# Reshaping a minibinder against an S4 domain protein

An arginine on a beta strand, with more arginines nearby and a stretch of small hydrophobic residues beside it, marked the site studied here. The target was an RNA-binding S4 domain-containing protein from Alphaproteobacteria.

Target sequence: MRIDRFLFFIRLVKSRTLAQGIVAEGRIRIDGRRAAKPSEEVREGSVIALPLRGEVRVIRVLTLPKRRGPPAEARAHYDEIPANVSQENGGD

The starting design, a helical minibinder of 78 residues: QRERSALEAQVAYMVYQTAMDHGGEEAEKILEKSVENFRKNGILKGMSAEEVKKYAEDLEKSPEGREYLKEIFEISKQ

The predicted pose of the binder on its target:
């Protein structure tokens, strides 16, 4: 599915227009490669890096959404990296 | 260069590249903020923003590093 639709459906971006703009500015990377256009393909297992609120977020696609659903449904389609990795407090 | 996990390598590389896509001083600010946030969440542990930059740049400089990047992103699709 298109990267711009994907980002909108999973609620990482609030509108299709904003998603299209971020991709068109060359700010999105899919599997290490810059997405050239808003229609760039996203697949299950794709690793996406995107800038939000002045920082880079990295996600992995689990499944492709069929609609812009409620937040819990949207969140089920991807893992945020890191997810649940911090059990290493105290410094070595 | 293979001492880090594939996940950590993917994150370091993509964070660097995505931040640098912004250019100039903004790229540096985004990189620093992003690396600090990843460290707080337990990835890129022990790496400064400068170390992430050097790591990603060193990977791109060599044929071996570029082949490694190809491998780790291909594995993520399987």

All structures and outcomes came from a computer model, and none was measured in the lab. Each step made replacements in the best binder so far, called the working design, and was judged against it.

## Step 1: leucine 7 to phenylalanine, tyrosine 13 to glutamine, lysine 33 to tyrosine

Binder Leu7 rested on target Ile81, Tyr13 grazed target Gly32, and Lys33 lay against target Glu55 while hydrogen-bonding to the backbone of target Arg53. Predicted affinity fell sharply. The model could not place this variant reliably, and no single replacement could be blamed.

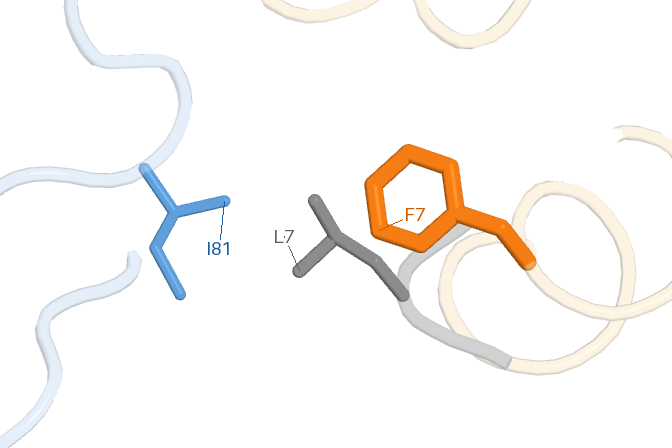
Leucine 7 to phenylalanine near target Ile81, overlaid on the earlier pose, with the old side chain gray, the new one orange and the target blue. Dashes in these pictures mark polar contacts in a single prediction; only those that persist from model to model count as bonds in the text.

## Step 2: glutamine 17 to arginine, aspartate 21 to glutamate, asparagine 41 to glutamine

Binder Gln17 touched target Arg29, Asp21 formed salt bridges with target Arg29 and Arg34, and Asn41 met target Pro82. Predicted affinity held level, so the working design stayed. Arg17 put positive charge beside target Arg29, Glu21 bridged only to that arginine, and Gln41 made little contact.

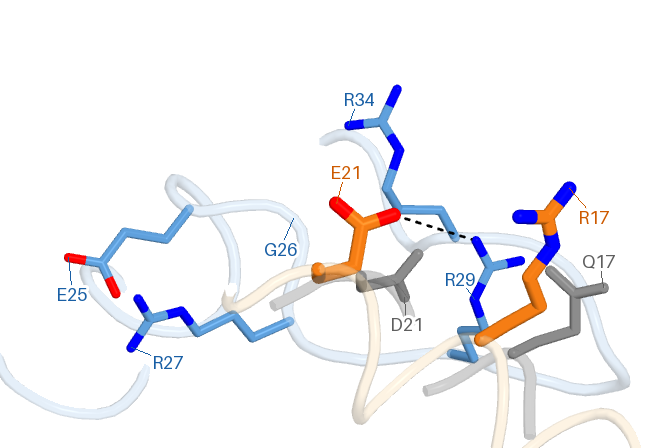
Aspartate 21 to glutamate and glutamine 17 to arginine, near target Arg27, Arg29 and Arg34.

## Step 3: serine 76 to leucine

Ser76, on the binder's fourth helix, skimmed target Asp31, Gly45 and Val47. The variant was comparable by the score and was not kept. Leu76 only brushed target Arg60, apparently adding little packing.

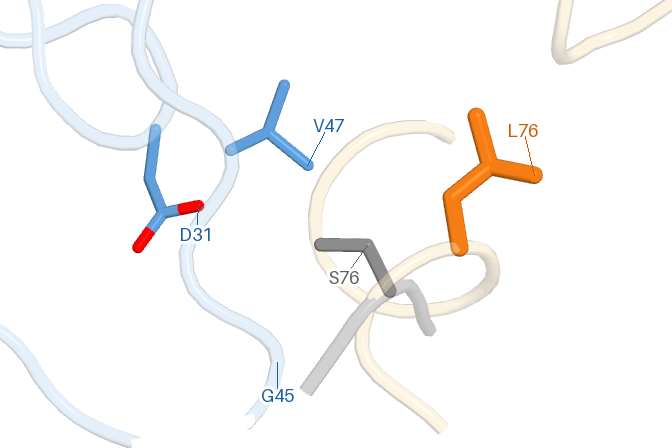
Serine 76 to leucine, with target Asp31, Gly45 and Val47.

## Step 4: methionine 14 to tryptophan

On the binder's first helix, Met14 nestled among target Arg29, Ile30, Gly32, Val47, Ile48 and Ala49. With tryptophan, predicted affinity was lower. The ring lay on target Val47, Ala49 and Val58, away from Arg29, probably too rigid to follow the surface as methionine had.

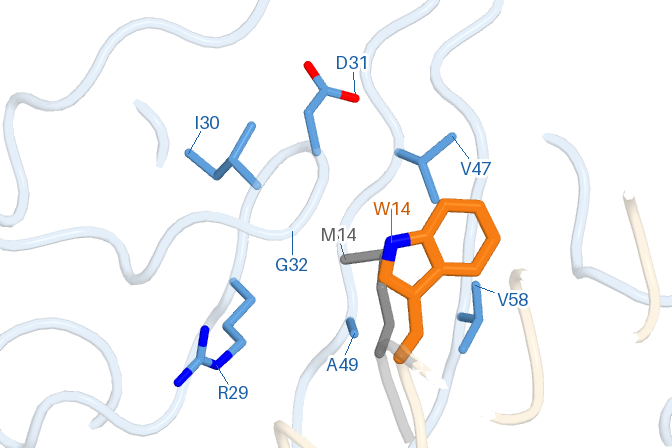
Methionine 14 to tryptophan, with target Arg29, Val47, Ala49 and Val58.

## Step 5: histidine 22 to alanine

Binder His22, farther along that helix, leaned on target Arg27 and Pro51. Predicted affinity rose, and the replacement entered the working design. Ala22 scarcely reached target Arg27, so new contacts did not explain the gain; relief of crowding was one possibility.

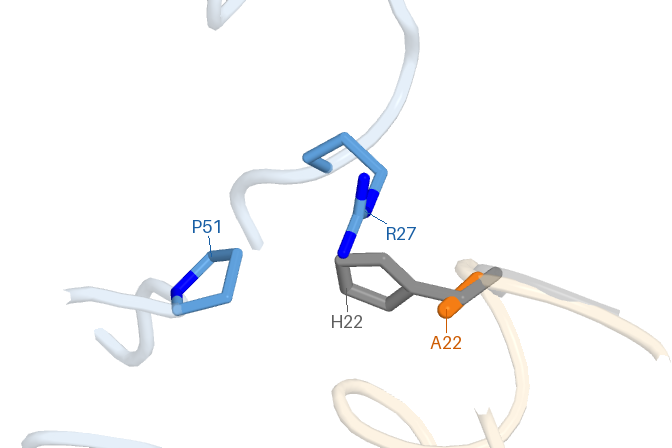
Histidine 22 to alanine, beside target Arg27 and Pro51.

## Step 6: methionine 14 to tyrosine

Binder Met14 now touched target Arg29, Asp31, Gly32 and Val47 through Ala49. Tyrosine was inferior by the score. It hydrogen-bonded to the backbone of target Asp31, Gly32 and Val47 but, like tryptophan, lost target Arg29 and Ile48. A flexible fit seemed to matter more than added hydrogen bonds.

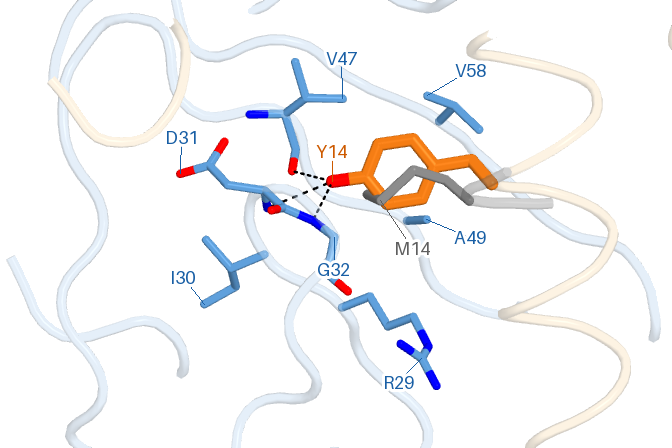
Methionine 14 to tyrosine, with target Asp31, Gly32 and Val47.

## Step 7: valine 11 to leucine, aspartate 21 to tyrosine, phenylalanine 38 to tyrosine

Binder Val11 grazed target Ile81, Asp21 paired with target Arg29 and Arg34, and Phe38 covered target Val58, Ile81 and Pro82. The variant was far less likely to bind, by the model. Leu11 reached target Val58 and Ile81, Tyr38 kept only target Pro82, and Tyr21 traded the salt bridges for packing and a backbone hydrogen bond to target Glu25. Losing the charge may have contributed, though the effects were not separated.

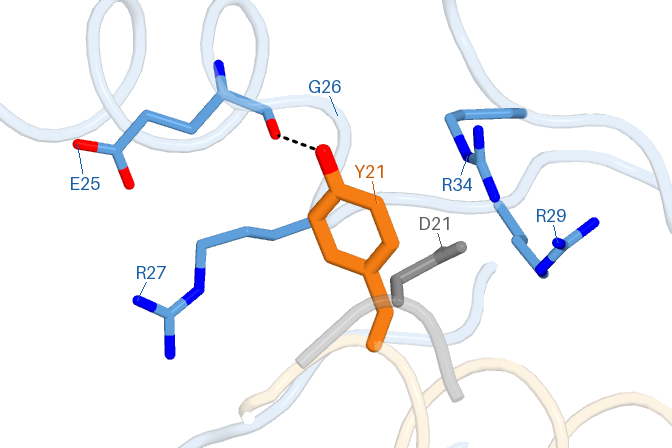
Aspartate 21 to tyrosine, with target Glu25, Arg27, Arg29 and Arg34.

## Step 8: threonine 18 to arginine

Thr18, on the binder's first helix, sat against target Ala49, Leu50 and Val56. Predicted affinity was much lower, and no dependable arrangement of the complex emerged. A long, charged side chain probably could not fit this hydrophobic patch.

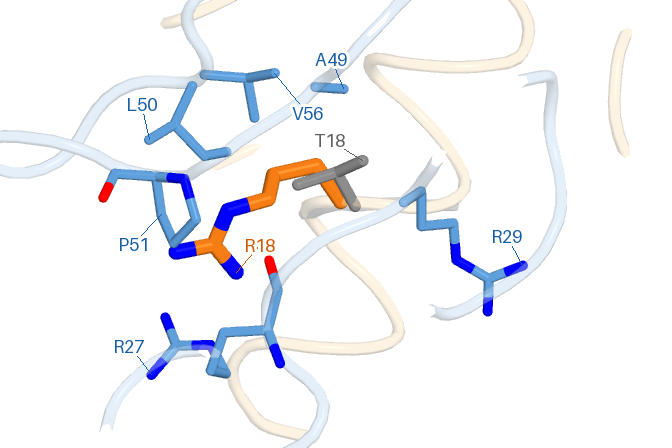
Threonine 18 to arginine, overlaid on the earlier pose, with target Ala49, Leu50 and Val56.

## Step 9: glutamine 17 to tryptophan

Binder Gln17 lay along target Arg29. Predicted affinity rose sharply, and tryptophan was carried forward. Trp17 met the same arginine, plausibly through a cation–pi interaction, in which an aromatic face attracts a positive charge. Elsewhere, binder Phe73 gained contact with target Val47, and binder Lys77 with target Gly45.

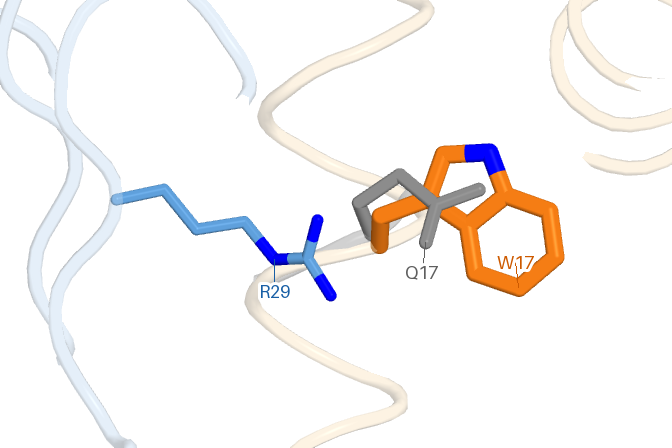
Glutamine 17 to tryptophan, beside target Arg29.

## Step 10: serine 76 to leucine

In the new working design, Ser76 lightly touched target Gly45 and Val47. This time leucine was far inferior by the score. It settled on target Val47, while binder Lys77 lost its salt bridge to target Asp31 and its contact with target Gly45. The leucine may have displaced its neighbor.

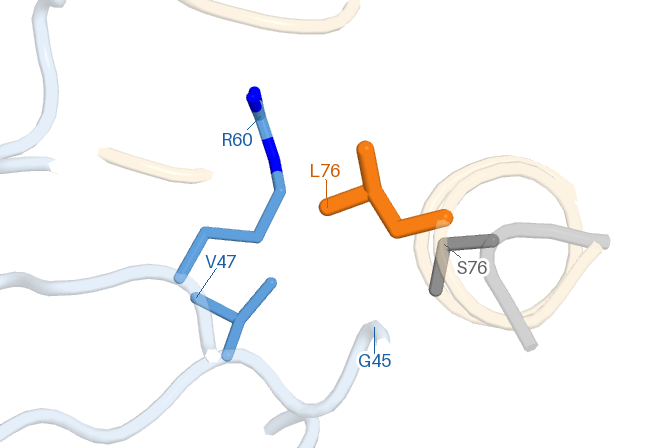
Serine 76 to leucine, with target Gly45, Val47 and Arg60.

## Step 11: tryptophan 17 to tyrosine

Binder Trp17 rested against target Arg29. Predicted affinity was essentially unchanged, and tryptophan stayed. Tyr17 kept the contact, suggesting that either aromatic face suited the arginine.

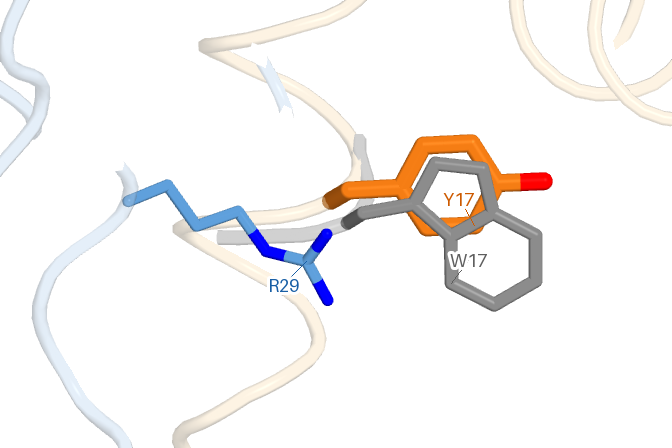
Tryptophan 17 to tyrosine, beside target Arg29.

## Step 12: leucine 7 to methionine

Leu7, early in the binder's first helix, contacted target Ile81. The variant was about as likely to bind, by the model, and was set aside. Met7 touched the same residue, apparently an even exchange of hydrophobic chains.

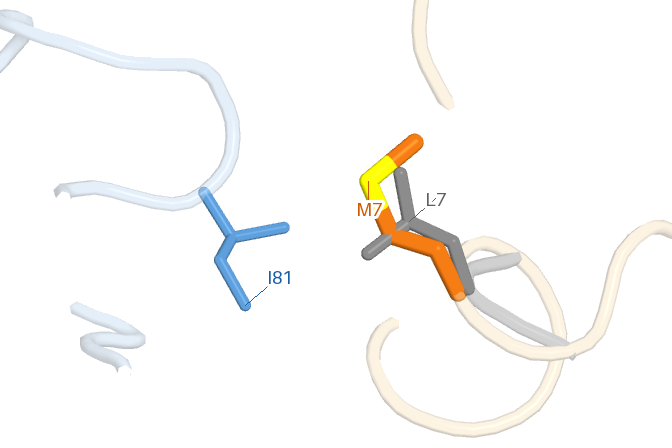
Leucine 7 to methionine, beside target Ile81.

## Step 13: aspartate 21 to asparagine

Binder Asp21 formed salt bridges with target Arg29 and Arg34. With the neutral amide, predicted affinity fell. Asn21 hydrogen-bonded to the backbone of target Gly26 instead. Because these side chains are nearly the same size, the comparison pointed to the value of the negative charge.

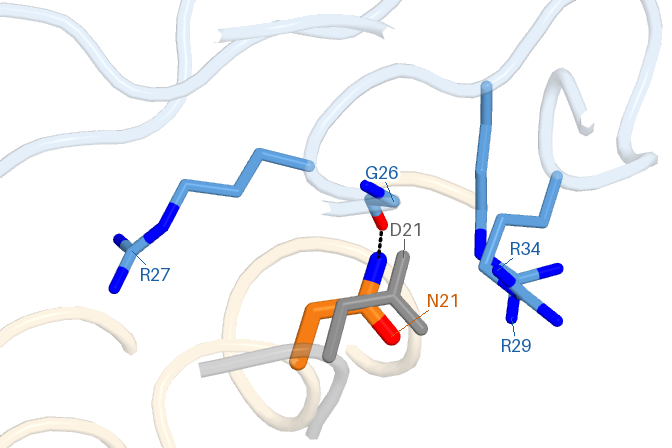
Aspartate 21 to asparagine, with target Gly26, Arg29 and Arg34.

## Step 14: phenylalanine 73 to lysine

Phe73, on the binder's fourth helix, covered target Asp31, Gly32 and Val47. Lysine made the design much less likely to bind, by the model. Of those partners it kept only Asp31, and it approached the positive target Arg33, while binder Lys77 lost its salt bridge. Lost packing and repulsion probably both contributed.

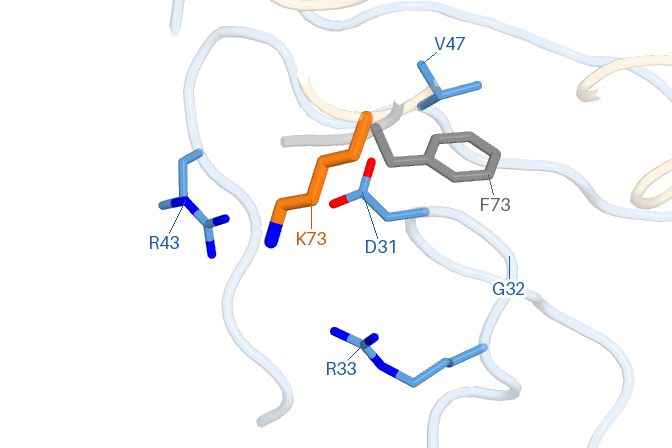
Phenylalanine 73 to lysine, with target Asp31, Gly32, Arg33 and Val47.

## Step 15: tyrosine 13 to serine

Tyr13, on the binder's first helix, lay over target Gly32. Predicted affinity was lower with serine, which made no lasting target contact. Glycine leaves the backbone open for a ring to cover, and serine was presumably too short to reach it.

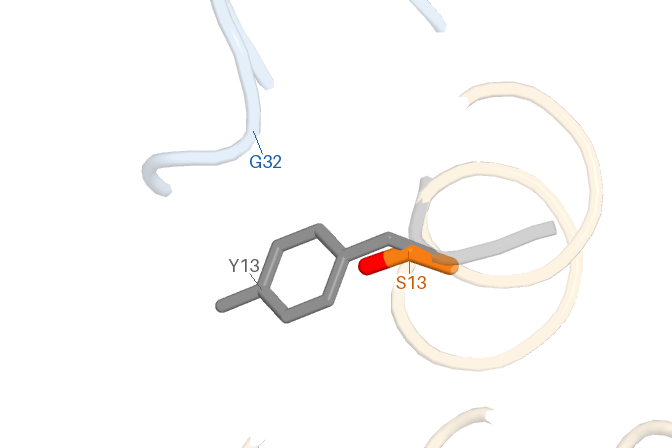
Tyrosine 13 to serine, near target Gly32.

## Step 16: tyrosine 13 to phenylalanine

This replacement removed only the hydroxyl from the binder ring covering target Gly32. Predicted affinity held steady, and tyrosine remained. Phe13 preserved the contact, implying that the ring was the useful part.

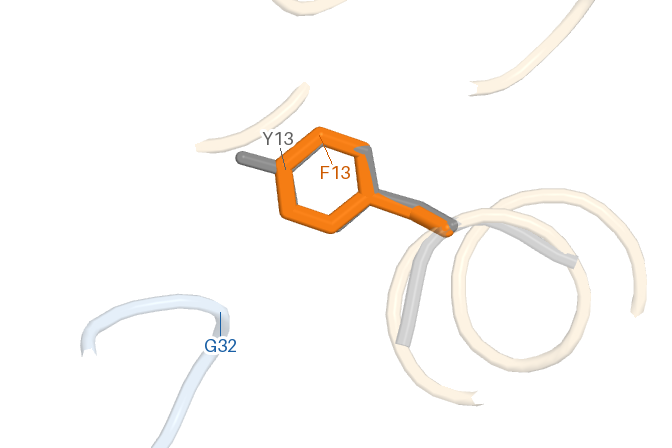
Tyrosine 13 to phenylalanine, near target Gly32.

## Step 17: glutamine 10 to leucine, leucine 31 to tyrosine, serine 76 to leucine

Binder Gln10 brushed target Val47, Leu31 had no stable target contact, and Ser76 skimmed target Gly45 and Val47. The combination was superior by the score and became the working design. Leu10 pressed on target Val47, Tyr31 stayed off the interface, and Leu76 lay against target Arg60, adding a backbone hydrogen bond.

No replacement could be credited alone. Leucine 76 had been neutral in one background and very costly in another, so its effect probably depended on the surrounding residues.

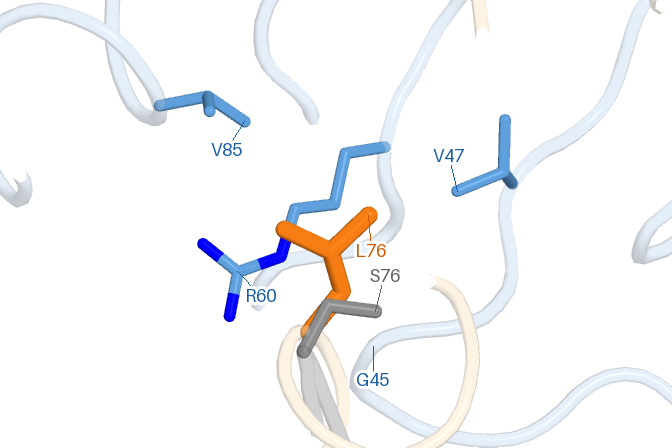
Serine 76 to leucine, with the old binder overlaid on the new pose, near target Val47, Arg60 and Val85.

## Step 18: methionine 14 to alanine, tryptophan 17 to methionine, leucine 76 to serine

Binder Met14 touched target Arg29, Gly32, Val47 and Ala49, while Trp17 met target Arg29 and Leu76 held target Arg60. Predicted affinity fell. Ala14 and Ser76 made only glancing contacts, and Met17 reached the arginine without an aromatic face. Any of these losses could have mattered.

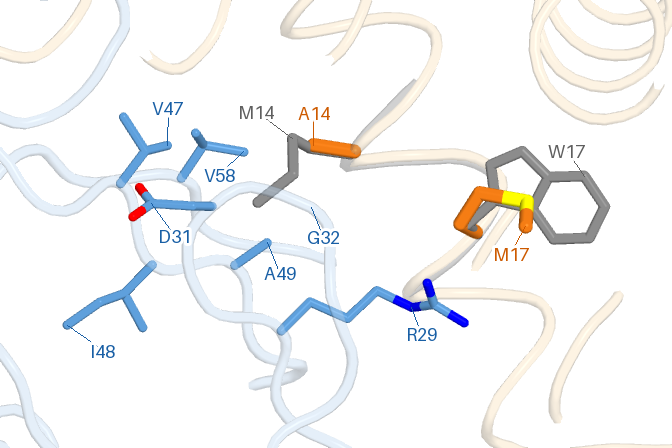
Methionine 14 to alanine and tryptophan 17 to methionine, with target Arg29, Val47 and Ala49.

## Step 19: leucine 10 to valine

Binder Leu10 sat on target Val47. Valine was about equal by the score, so leucine stayed. Val10 hardly reached that residue, suggesting that close packing here was dispensable.

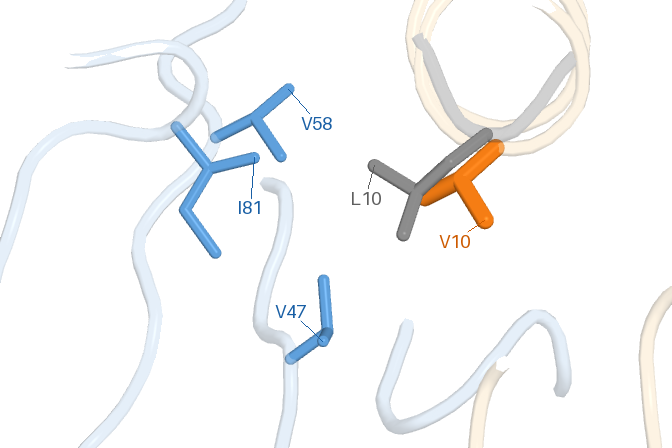
Leucine 10 to valine, with target Val47, Val58 and Ile81.

## The resulting design

The best design overall came from step 17: QRERSALEALVAYMVYWTAMDAGGEEAEKIYEKSVENFRKNGILKGMSAEEVKKYAEDLEKSPEGREYLKEIFEILKQ

Its predicted affinity was much higher than that of the starting design. It carried histidine 22 to alanine, glutamine 17 to tryptophan, glutamine 10 to leucine, leucine 31 to tyrosine and serine 76 to leucine, and its interface was modelled with confidence.

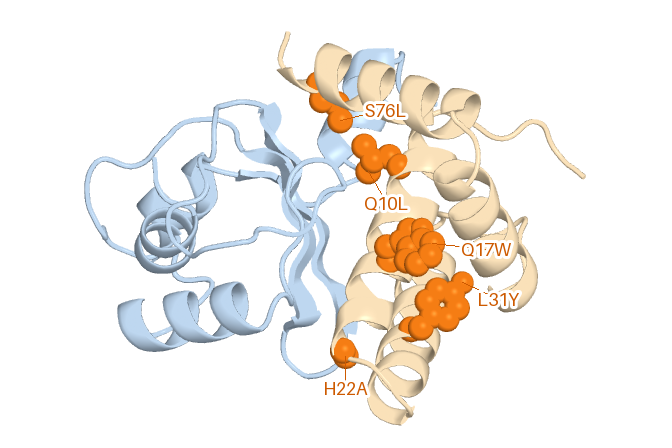
The final complex, with the target pale blue, the binder pale orange and the replaced side chains as orange spheres.

## What this target wanted from a binder

The predictions favored a first helix that matched both the target's arginines and its hydrophobic strands. That meant tryptophan or tyrosine at binder position 17 against target Arg29, and a negative charge at 21 facing target Arg29 and Arg34. Flexible methionine suited position 14, compact threonine 18 and alanine 22, with an aromatic ring at 13 over target Gly32.

On the fourth helix, the model favored phenylalanine at 73, and designs that kept binder Lys77 paired with target Asp31. The second helix supplied backbone hydrogen bonds from Lys33 and Ser34 and packing from Phe38, though none was tested alone.

The predictions argued against large rings at binder position 14, arginine at 18, removing the charge at 21, serine at 13 and lysine at 73. Leucine at 76 needed judging afresh in each background.